The target was a DUF4258 domain-containing protein from Gemmatimonadota.

Target sequence: MGFSEAKRVVVAALRKGNFEHEARETLAEKNLLAVGDVDASEVAGLVLKTRSEDYGESPHHWDQSVVVHTFTPTVREERWYIKVYFVETDGEDRKAMFISVHRAGD

Starting nanobody, numbered sequentially along the chain: QVKLEESGGGLVQAGGSLRLSCAASGSISSLYIVGWFRQAPGKEREFVADIDLRDGRTYYADSVKGRFTIYRDNYKNTVYLQMNSLKPEDTAVYYCNALSTADLRDYWGQGTQVTVSS

Predicted starting complex, target first:
């Protein structure tokens, strides 16, 4: 999955409400979407503003067959970190699993 | 500034059809995704469908898949929602929504009422 496709699928999942958050001991402090400090439309906007040079892919820590998509846009002079992967559901819909949604230094 | 104006709502019997229109005006060159949400009384606003203005890719809520079709016209600036096989549970205010690459906020229309009687 390339940058343009990942961007589209994340934005679609956010708009459909088809997303959840990966639970970890410290993750809630680094996931502003999970705690409600930013909403889904704001995160969609951050993803849309991400440039290709601010996008990366890496294997998931717990399951190396899963690709983690990382978006690091700078918006209003703040750098954001957004980490997400997808779980397959039946059909064409993919649930987005957010690992991180935070500003640099959070 | 982007303005979204919905039209085409109304009263229809179950099994009937309606077509909603969303006309966009203003600073529209940065619009990326245009779509529809709906809100029934006492419920939260829910996603219905959207279309990517750059490549035409569409997404639908499971509850409307196969019955609703979203598309844009060849003139641009207008997105349609064709609603077929309408059911009473489709009764809601339908809102046009747009995402822009120029702003972090999305844009909303004023809403158009769709009422499906049994």
């Amino acid at each position: 999955m390339g940058f343009s496709e990942a961007k589209r699928v994340v934005v679609a999942a956010l708009r459909k409400g088809n997303f959840e958050h990966e639970a970890r001991e410290t993750l809630a402090e680094k996931n502003l979407l999970a705690v409600g400090d930013v909403d889904a439309s704001e995160v969609a906007g951050l993803v849309l503003k991400t440039r290709s040079e601010d996008y990366g892919e890496s294997p998931h820590h717990w399951d190396q067959s899963v690709v983690v998509h990382t978006f690091t846009p700078t918006v209003r002079e703040e750098r954001w970190y957004i980490k997400v992967y997808f779980v397959e559901t039946d059909g064409e819909d993919r649930k987005a699993m957010f690992i991180s949604v935070h500003r640099a230094g959070d | 500034q982007v303005k979204l104006e919905e039209s085409g709502g109304g009263l229809v019997q179950a099994g009937g059809s309606l077509r909603l229109s969303c006309a966009a005006s203003g600073s529209i060159s940065s619009l990326y995704i245009v779509g529809w949400f709906r809100q029934a009384p006492g419920k939260e606003r829910e996603f219905v469908a959207d279309i990517d203005l750059r490549d035409g890719r569409t997404y639908y809520a499971d509850s409307v898949k196969g019955r609703f079709t979203i598309y844009r016209d060849n003139y641009k600036n207008t997105v349609y929602l064709q609603m077929n096989s309408l059911k009473p549970e489709d009764t809601a205010v339908y809102y046009c929504n747009a995402l822009s690459t120029a702003d972090l906020r999305d844009y909303w229309g004023q809403g158009t009422q769709v009422t499906v009687s049994s």

All structures and outcomes here were computed rather than measured, so every effect on binding is a prediction.

## Candidate 1

The replacements p.Asp50Glu and p.Asp55Tyr in CDR2, with p.Leu104Phe in CDR3, scored far below the starting nanobody, which remained the working design. Binder Asp50 had packed against target Arg15 and formed a salt bridge with it, while binder Asp55 had paired with target Arg8. Binder Leu104 had rested against target Gly45, Leu46, Lys49 and Val75. The candidate could not be placed reliably on the target, and the longer acid, the lost charge or the larger ring could each have been responsible.

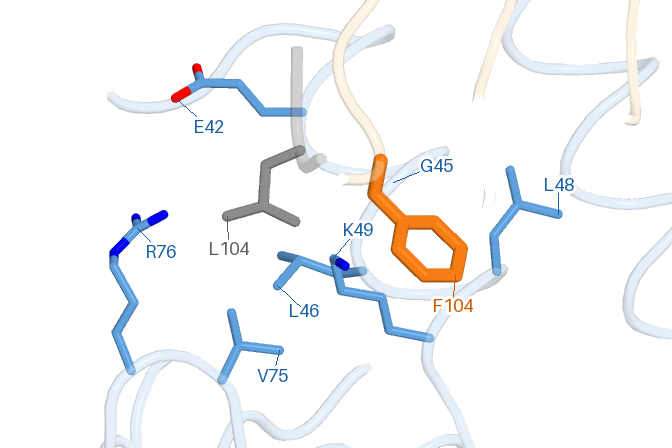
The p.Leu104Phe replacement, overlaid on the earlier pose, with the old side chain gray, the new one orange and target residues including Gly45, Leu46 and Val75 blue. Here and below, any dashes link polar atoms that lie close in one sampled model; the discussion ignores those that don't recur across predictions.

## Candidate 2

Combining p.Asp50His in CDR2 with p.Asp103Asn and p.Asp106Glu in CDR3 gave a candidate that scored far below the working design. Binder Asp103 and Asp106 had only grazed target Lys49 and Ser41, respectively. Losing the salt bridge from position 50 to target Arg15 therefore seemed the likeliest cause, although no dependable pose emerged to support that reading.

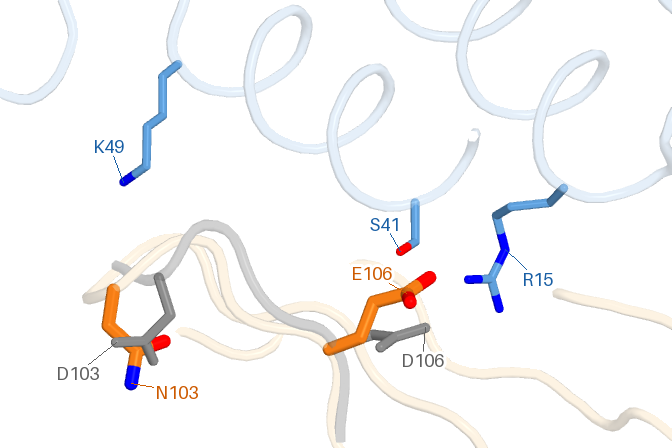
The p.Asp106Glu and p.Asp103Asn replacements, overlaid on the earlier pose, with target Arg15, Ser41 and Lys49.

## Candidate 3

With p.Asp50Ile and p.Arg57Ser in CDR2 and p.Leu104Tyr in CDR3, the nanobody scored far below the working design. Binder Arg57 had been a mixed asset, paired with target Glu5 but close to the like charge of target Arg8. Serine removed that positive charge, isoleucine removed the acid facing target Arg15, and tyrosine added bulk at position 104. The binding mode was uncertain, and the three effects could not be separated.

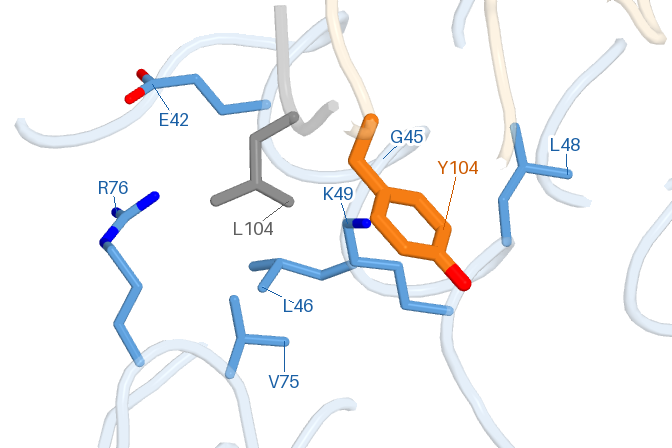
The p.Leu104Tyr replacement, overlaid on the earlier pose, near target Gly45, Leu46, Lys49 and Val75.

## Candidate 4

Three CDR2 replacements, p.Asp52Tyr, p.Arg57Asp and p.Tyr59Ile, together scored far above the working design and were carried forward. Binder Asp52 had hardly reached target Arg8, whereas the new tyrosine packed against target Val11. The charge reversal at position 57 gave up the salt bridge to target Glu5 but turned a likely repulsion from target Arg8 into a salt bridge. Binder Ile59 lay against target Ala12, as the tyrosine had.

Elsewhere, binder Leu99 shifted from target Arg15 to Ser41, which binder Asp106 now also packed against. Binder Thr101 traded a backbone hydrogen bond to target Lys49 for packing, and binder Tyr60 lost its backbone hydrogen bond to target Lys16. Better charge matching and added hydrophobic contact plausibly drove the gain, but this candidate isolated neither.

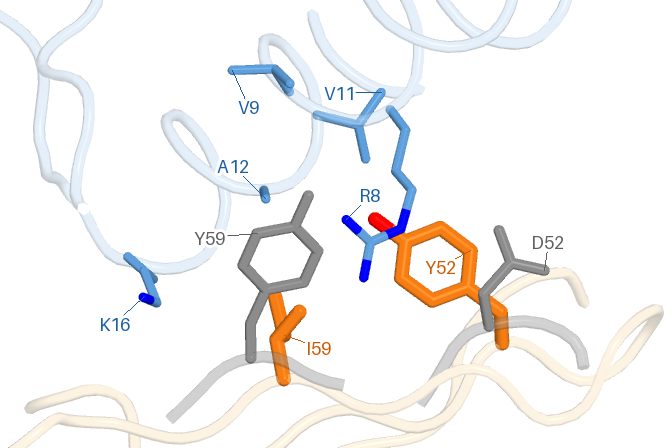
The p.Tyr59Ile and p.Asp52Tyr replacements with target Arg8, Val11, Ala12 and Lys16.

## Candidate 5

The set p.Asp50Gly, p.Ala102Gly and p.Leu104Tyr scored far below the new working design. It removed the acid paired with target Arg15, trimmed a CDR3 alanine that had brushed target Arg76, and enlarged the side chain facing target Gly45, Leu46 and Val75. The two glycines may also have loosened the backbone, but the modelled complex was too uncertain to interpret.

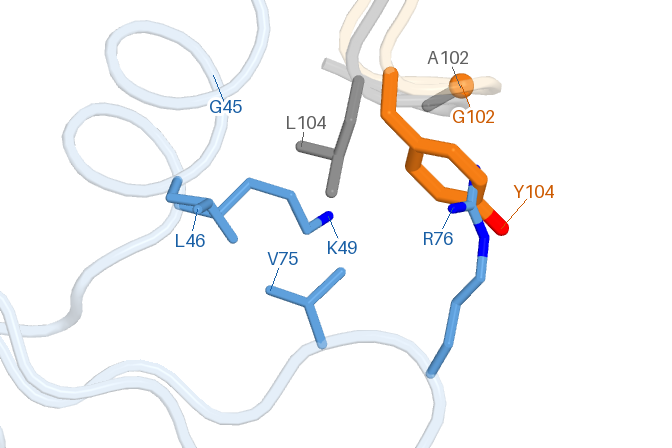
The p.Leu104Tyr and p.Ala102Gly replacements, overlaid on the earlier pose, with target Gly45, Leu46, Val75 and Arg76.

## Candidate 6

Next came p.Tyr52Asn, p.Thr101Val and p.Leu104Gly, which scored far below the working design. All three binder positions had supplied packing: Tyr52 against target Val11, Thr101 in CDR3 against target Leu48 and Lys49, and Leu104 against target Gly45, Leu46 and Val75. No reliable pose was found, perhaps because two separate hydrophobic contacts were cut back at once.

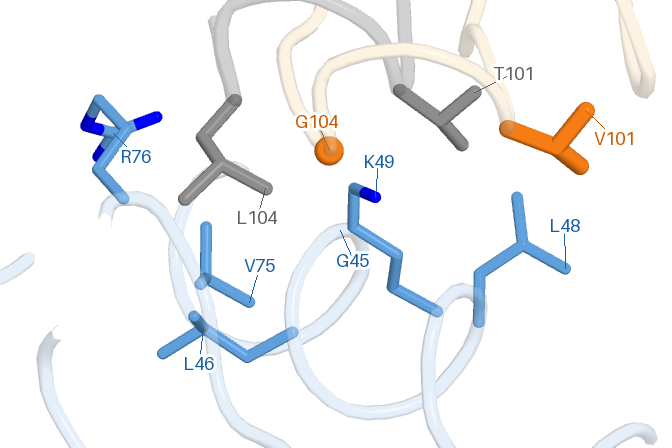
The p.Leu104Gly and p.Thr101Val replacements with target Gly45, Leu46, Leu48, Lys49 and Val75.

## Candidate 7

On its own, p.Leu104Gly scored far below the working design. Leucine had covered target Gly45, Leu46 and Val75, while glycine only skimmed Gly45, Leu46 and Lys49. A glycine in a helix, such as target Gly45, leaves a shallow hollow that a partner's side chain can fill, and the leucine probably served that role.

The rest of the interface shifted too. Binder Tyr52 lost target Val11, binder Leu99 lost target Ser41, and binder Ile59 moved from target Ala12 to Lys16. New packing of binder Asp50 against target Arg15 and a backbone hydrogen bond from binder Ala102 to target Lys49 evidently did not compensate.

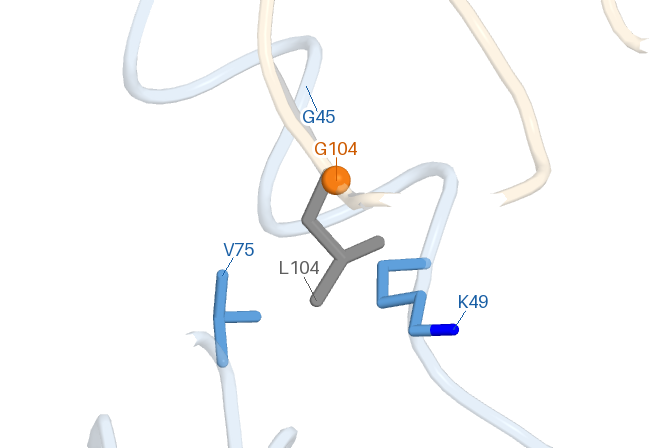
The p.Leu104Gly replacement, with the old binder overlaid on the new pose, beside target Gly45, Lys49 and Val75.

## Candidate 8

A single CDR1 replacement, p.Gly35Gln, scored far below the working design. Binder Gly35 had made only glancing contact with target Arg15, and the glutamine version had no trustworthy placement. Since binder Phe37, Phe47, Asp50 and Asn97 already surrounded that arginine, the glycine may have provided room that a longer side chain took away.

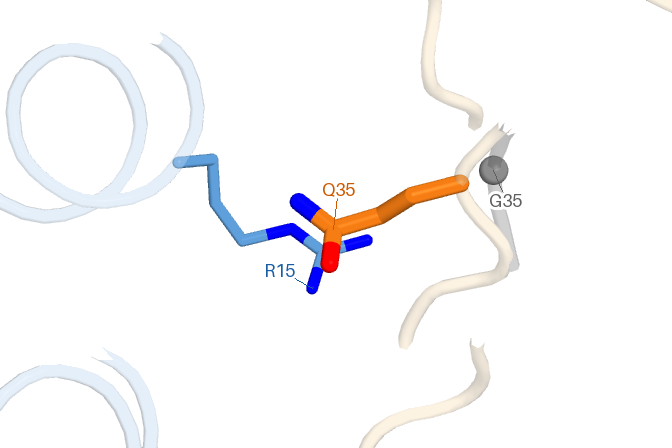
The p.Gly35Gln replacement, overlaid on the earlier pose, beside target Arg15.

## Candidate 9

The candidate carrying p.Tyr32Trp, p.Asp50Tyr and p.Thr101Gln scored far below the working design. Binder Tyr32, in CDR1, and Thr101 had both leaned on target Leu48, and binder Asp50 had paired with target Arg15. Every new side chain was larger, so crowding may have compounded the lost charge, though the pose was too doubtful to show it.

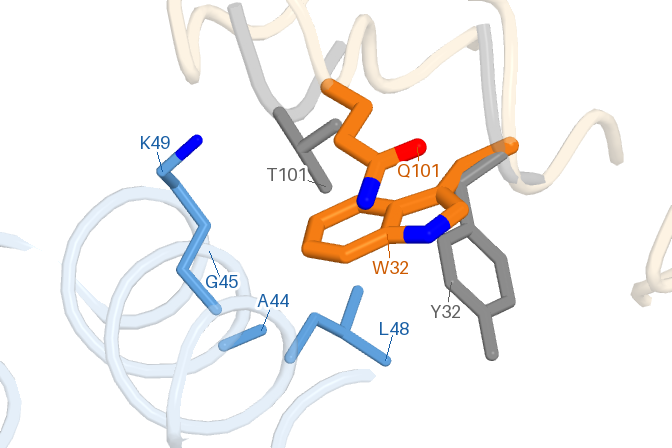
The p.Tyr32Trp and p.Thr101Gln replacements, overlaid on the earlier pose, with target Ala44, Gly45, Leu48 and Lys49.

## Candidate 10

Together, p.Tyr32Val, p.Asp50Arg and p.Asp106Glu scored far below the working design. Arginine at position 50 would be expected to repel target Arg15. The other replacements shortened the side chain facing target Leu48 and lengthened the one hydrogen-bonded to target Ser41. Without a credible pose, repulsion remained only the leading explanation.

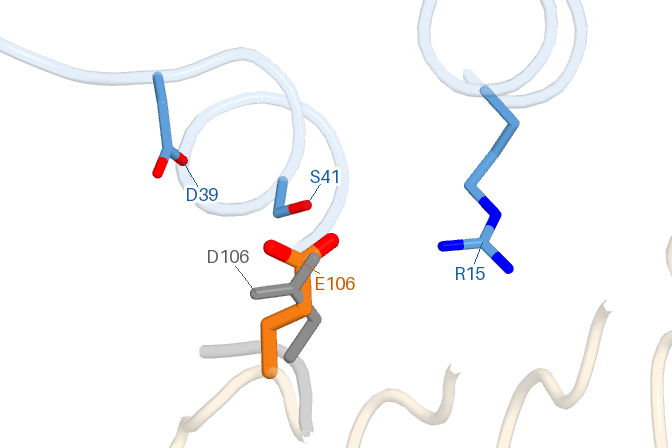
The p.Asp106Glu replacement, overlaid on the earlier pose, with target Arg15, Asp39 and Ser41.

## Candidate 11

The lone replacement p.Tyr52Ile scored below the working design. Isoleucine packed against target Arg8, whereas tyrosine had reached target Val11. Binder Thr101 also lost its packing with target Leu48, while binder Asp50 gained packing with target Arg15. Hydrophobic character alone seemed insufficient at position 52, where the reach and flat face of a ring may have fitted the helix better.

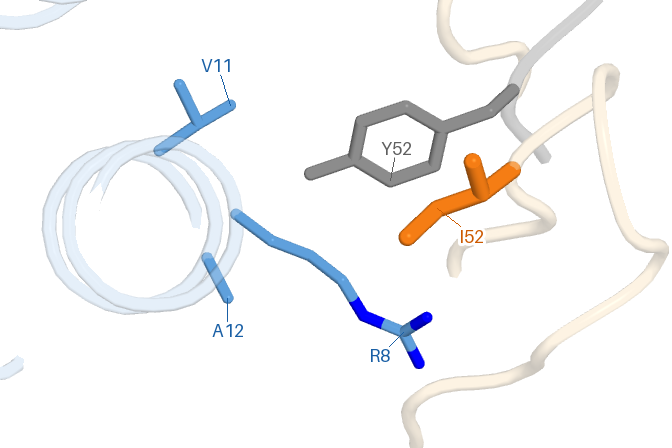
The p.Tyr52Ile replacement with target Arg8, Val11 and Ala12.

## Candidate 12

With p.Tyr32Met in CDR1, the candidate scored above the working design and took its place. Tyrosine had packed against target Leu48, but methionine touched it only lightly, so the contacts did not explain the gain. A slimmer, more flexible side chain may simply have been easier to accommodate.

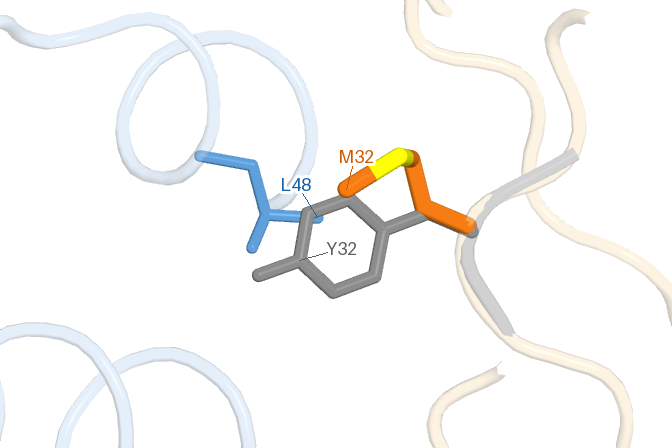
The p.Tyr32Met replacement beside target Leu48.

## Candidate 13

Restoring the original residue through p.Tyr52Asp gave a candidate that scored far below the working design. Binder Tyr52 by now lay against both target Arg8 and Val11, whereas aspartate held no lasting contact despite the nearby positive charge. This position apparently needed packing more than charge, suggesting that the tyrosine had contributed to the gain in candidate 4.

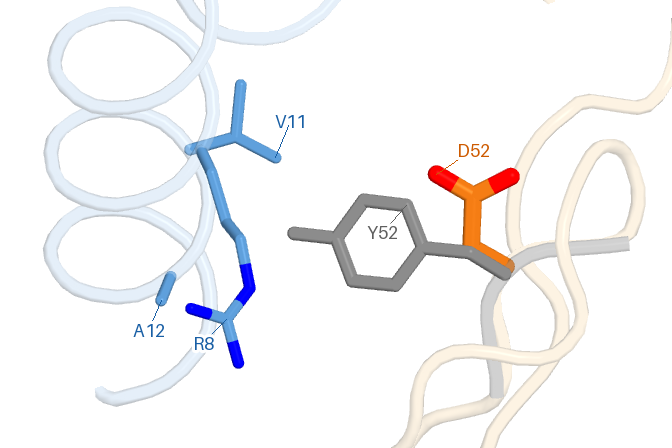
The p.Tyr52Asp replacement with target Arg8, Val11 and Ala12.

## Candidate 14

The combination of p.Asp50Leu, p.Ala102Val and p.Asp106Glu scored far below the working design. Leucine resembles aspartate in size but cannot form its salt bridge to target Arg15, and the other replacements added bulk near target Arg76 and Ser41. Like every candidate that altered binder Asp50, this one lacked a reliable pose. The pattern implicated that aspartate, although it was never replaced alone.

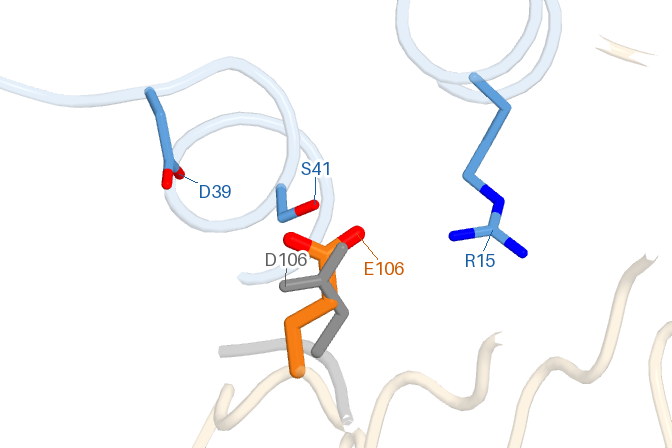
The p.Asp106Glu replacement, overlaid on the earlier pose, near target Arg15, Asp39 and Ser41.

## Candidate 15

By itself, p.Asp57Asn scored far below the working design. Binder Asp57 had formed a salt bridge with target Arg8, and with asparagine the complex was no longer well defined. Because the amide keeps nearly the same shape, the negative charge was probably what mattered.

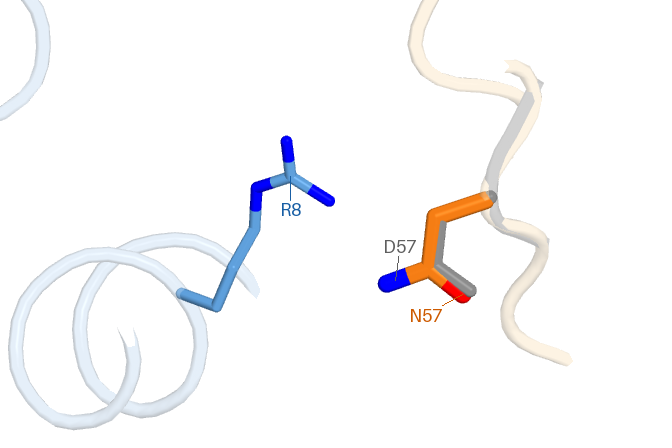
The p.Asp57Asn replacement, overlaid on the earlier pose, beside target Arg8.

## Candidate 16

The nanobody bearing p.Asp55Ser scored far below the working design. Binder Asp55 had supplied the other salt bridge to target Arg8, and the short, neutral serine left no convincing pose. Read alongside candidate 15, this suggested that the arginine needed both acidic partners.

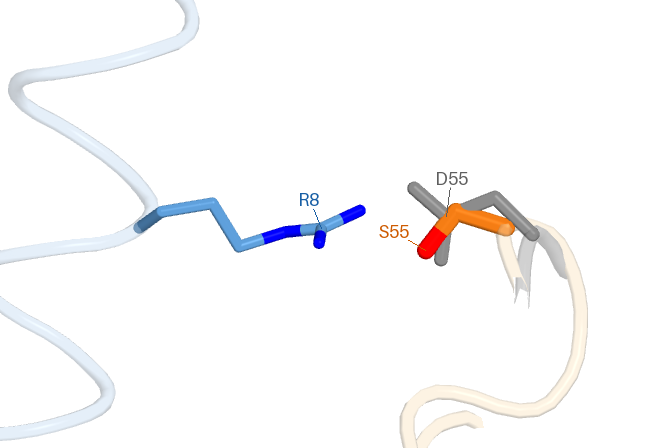
The p.Asp55Ser replacement, overlaid on the earlier pose, beside target Arg8.

## The resulting design

Candidate 12 was the best overall, carrying p.Tyr32Met, p.Asp52Tyr, p.Arg57Asp and p.Tyr59Ile. It scored far above the starting nanobody, and its interface was predicted with confidence.

Final sequence: QVKLEESGGGLVQAGGSLRLSCAASGSISSLMIVGWFRQAPGKEREFVADIYLRDGDTIYADSVKGRFTIYRDNYKNTVYLQMNSLKPEDTAVYYCNALSTADLRDYWGQGTQVTVSS

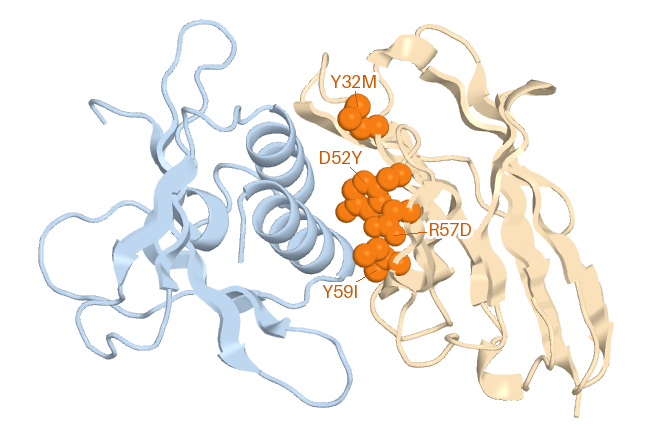
The final complex, with the target pale blue, the binder pale orange and the side chains that differ from the start as orange spheres.

## What the target wanted

The predictions favored acids and aromatic rings around two arginines on the target's helical surface. Target Arg8 paired with binder Asp55 and Asp57, while binder Tyr52 covered both it and target Val11. Target Arg15 was held by binder Asp50, Asn97 and the framework rings of Phe37 and Phe47. Nearby, binder Ile59 packed against target Ala12 and Lys16.

On the second patch, the models favored an aliphatic side chain, binder Leu104, over target Gly45, Leu46 and Val75. It was flanked by binder Thr101 against target Leu48 and Lys49, and by binder Leu99 and Asp106 against target Ser41. Methionine was preferred to tyrosine at binder position 32.

Single replacements in the binder argued against neutralizing position 55 or 57, giving up the ring at 52, stripping the side chain from 104, or putting glutamine at 35. Replacing Asp50, even with glutamate, and placing an aromatic ring at 104 were also disfavored in the predictions, though that evidence came only from combined replacements.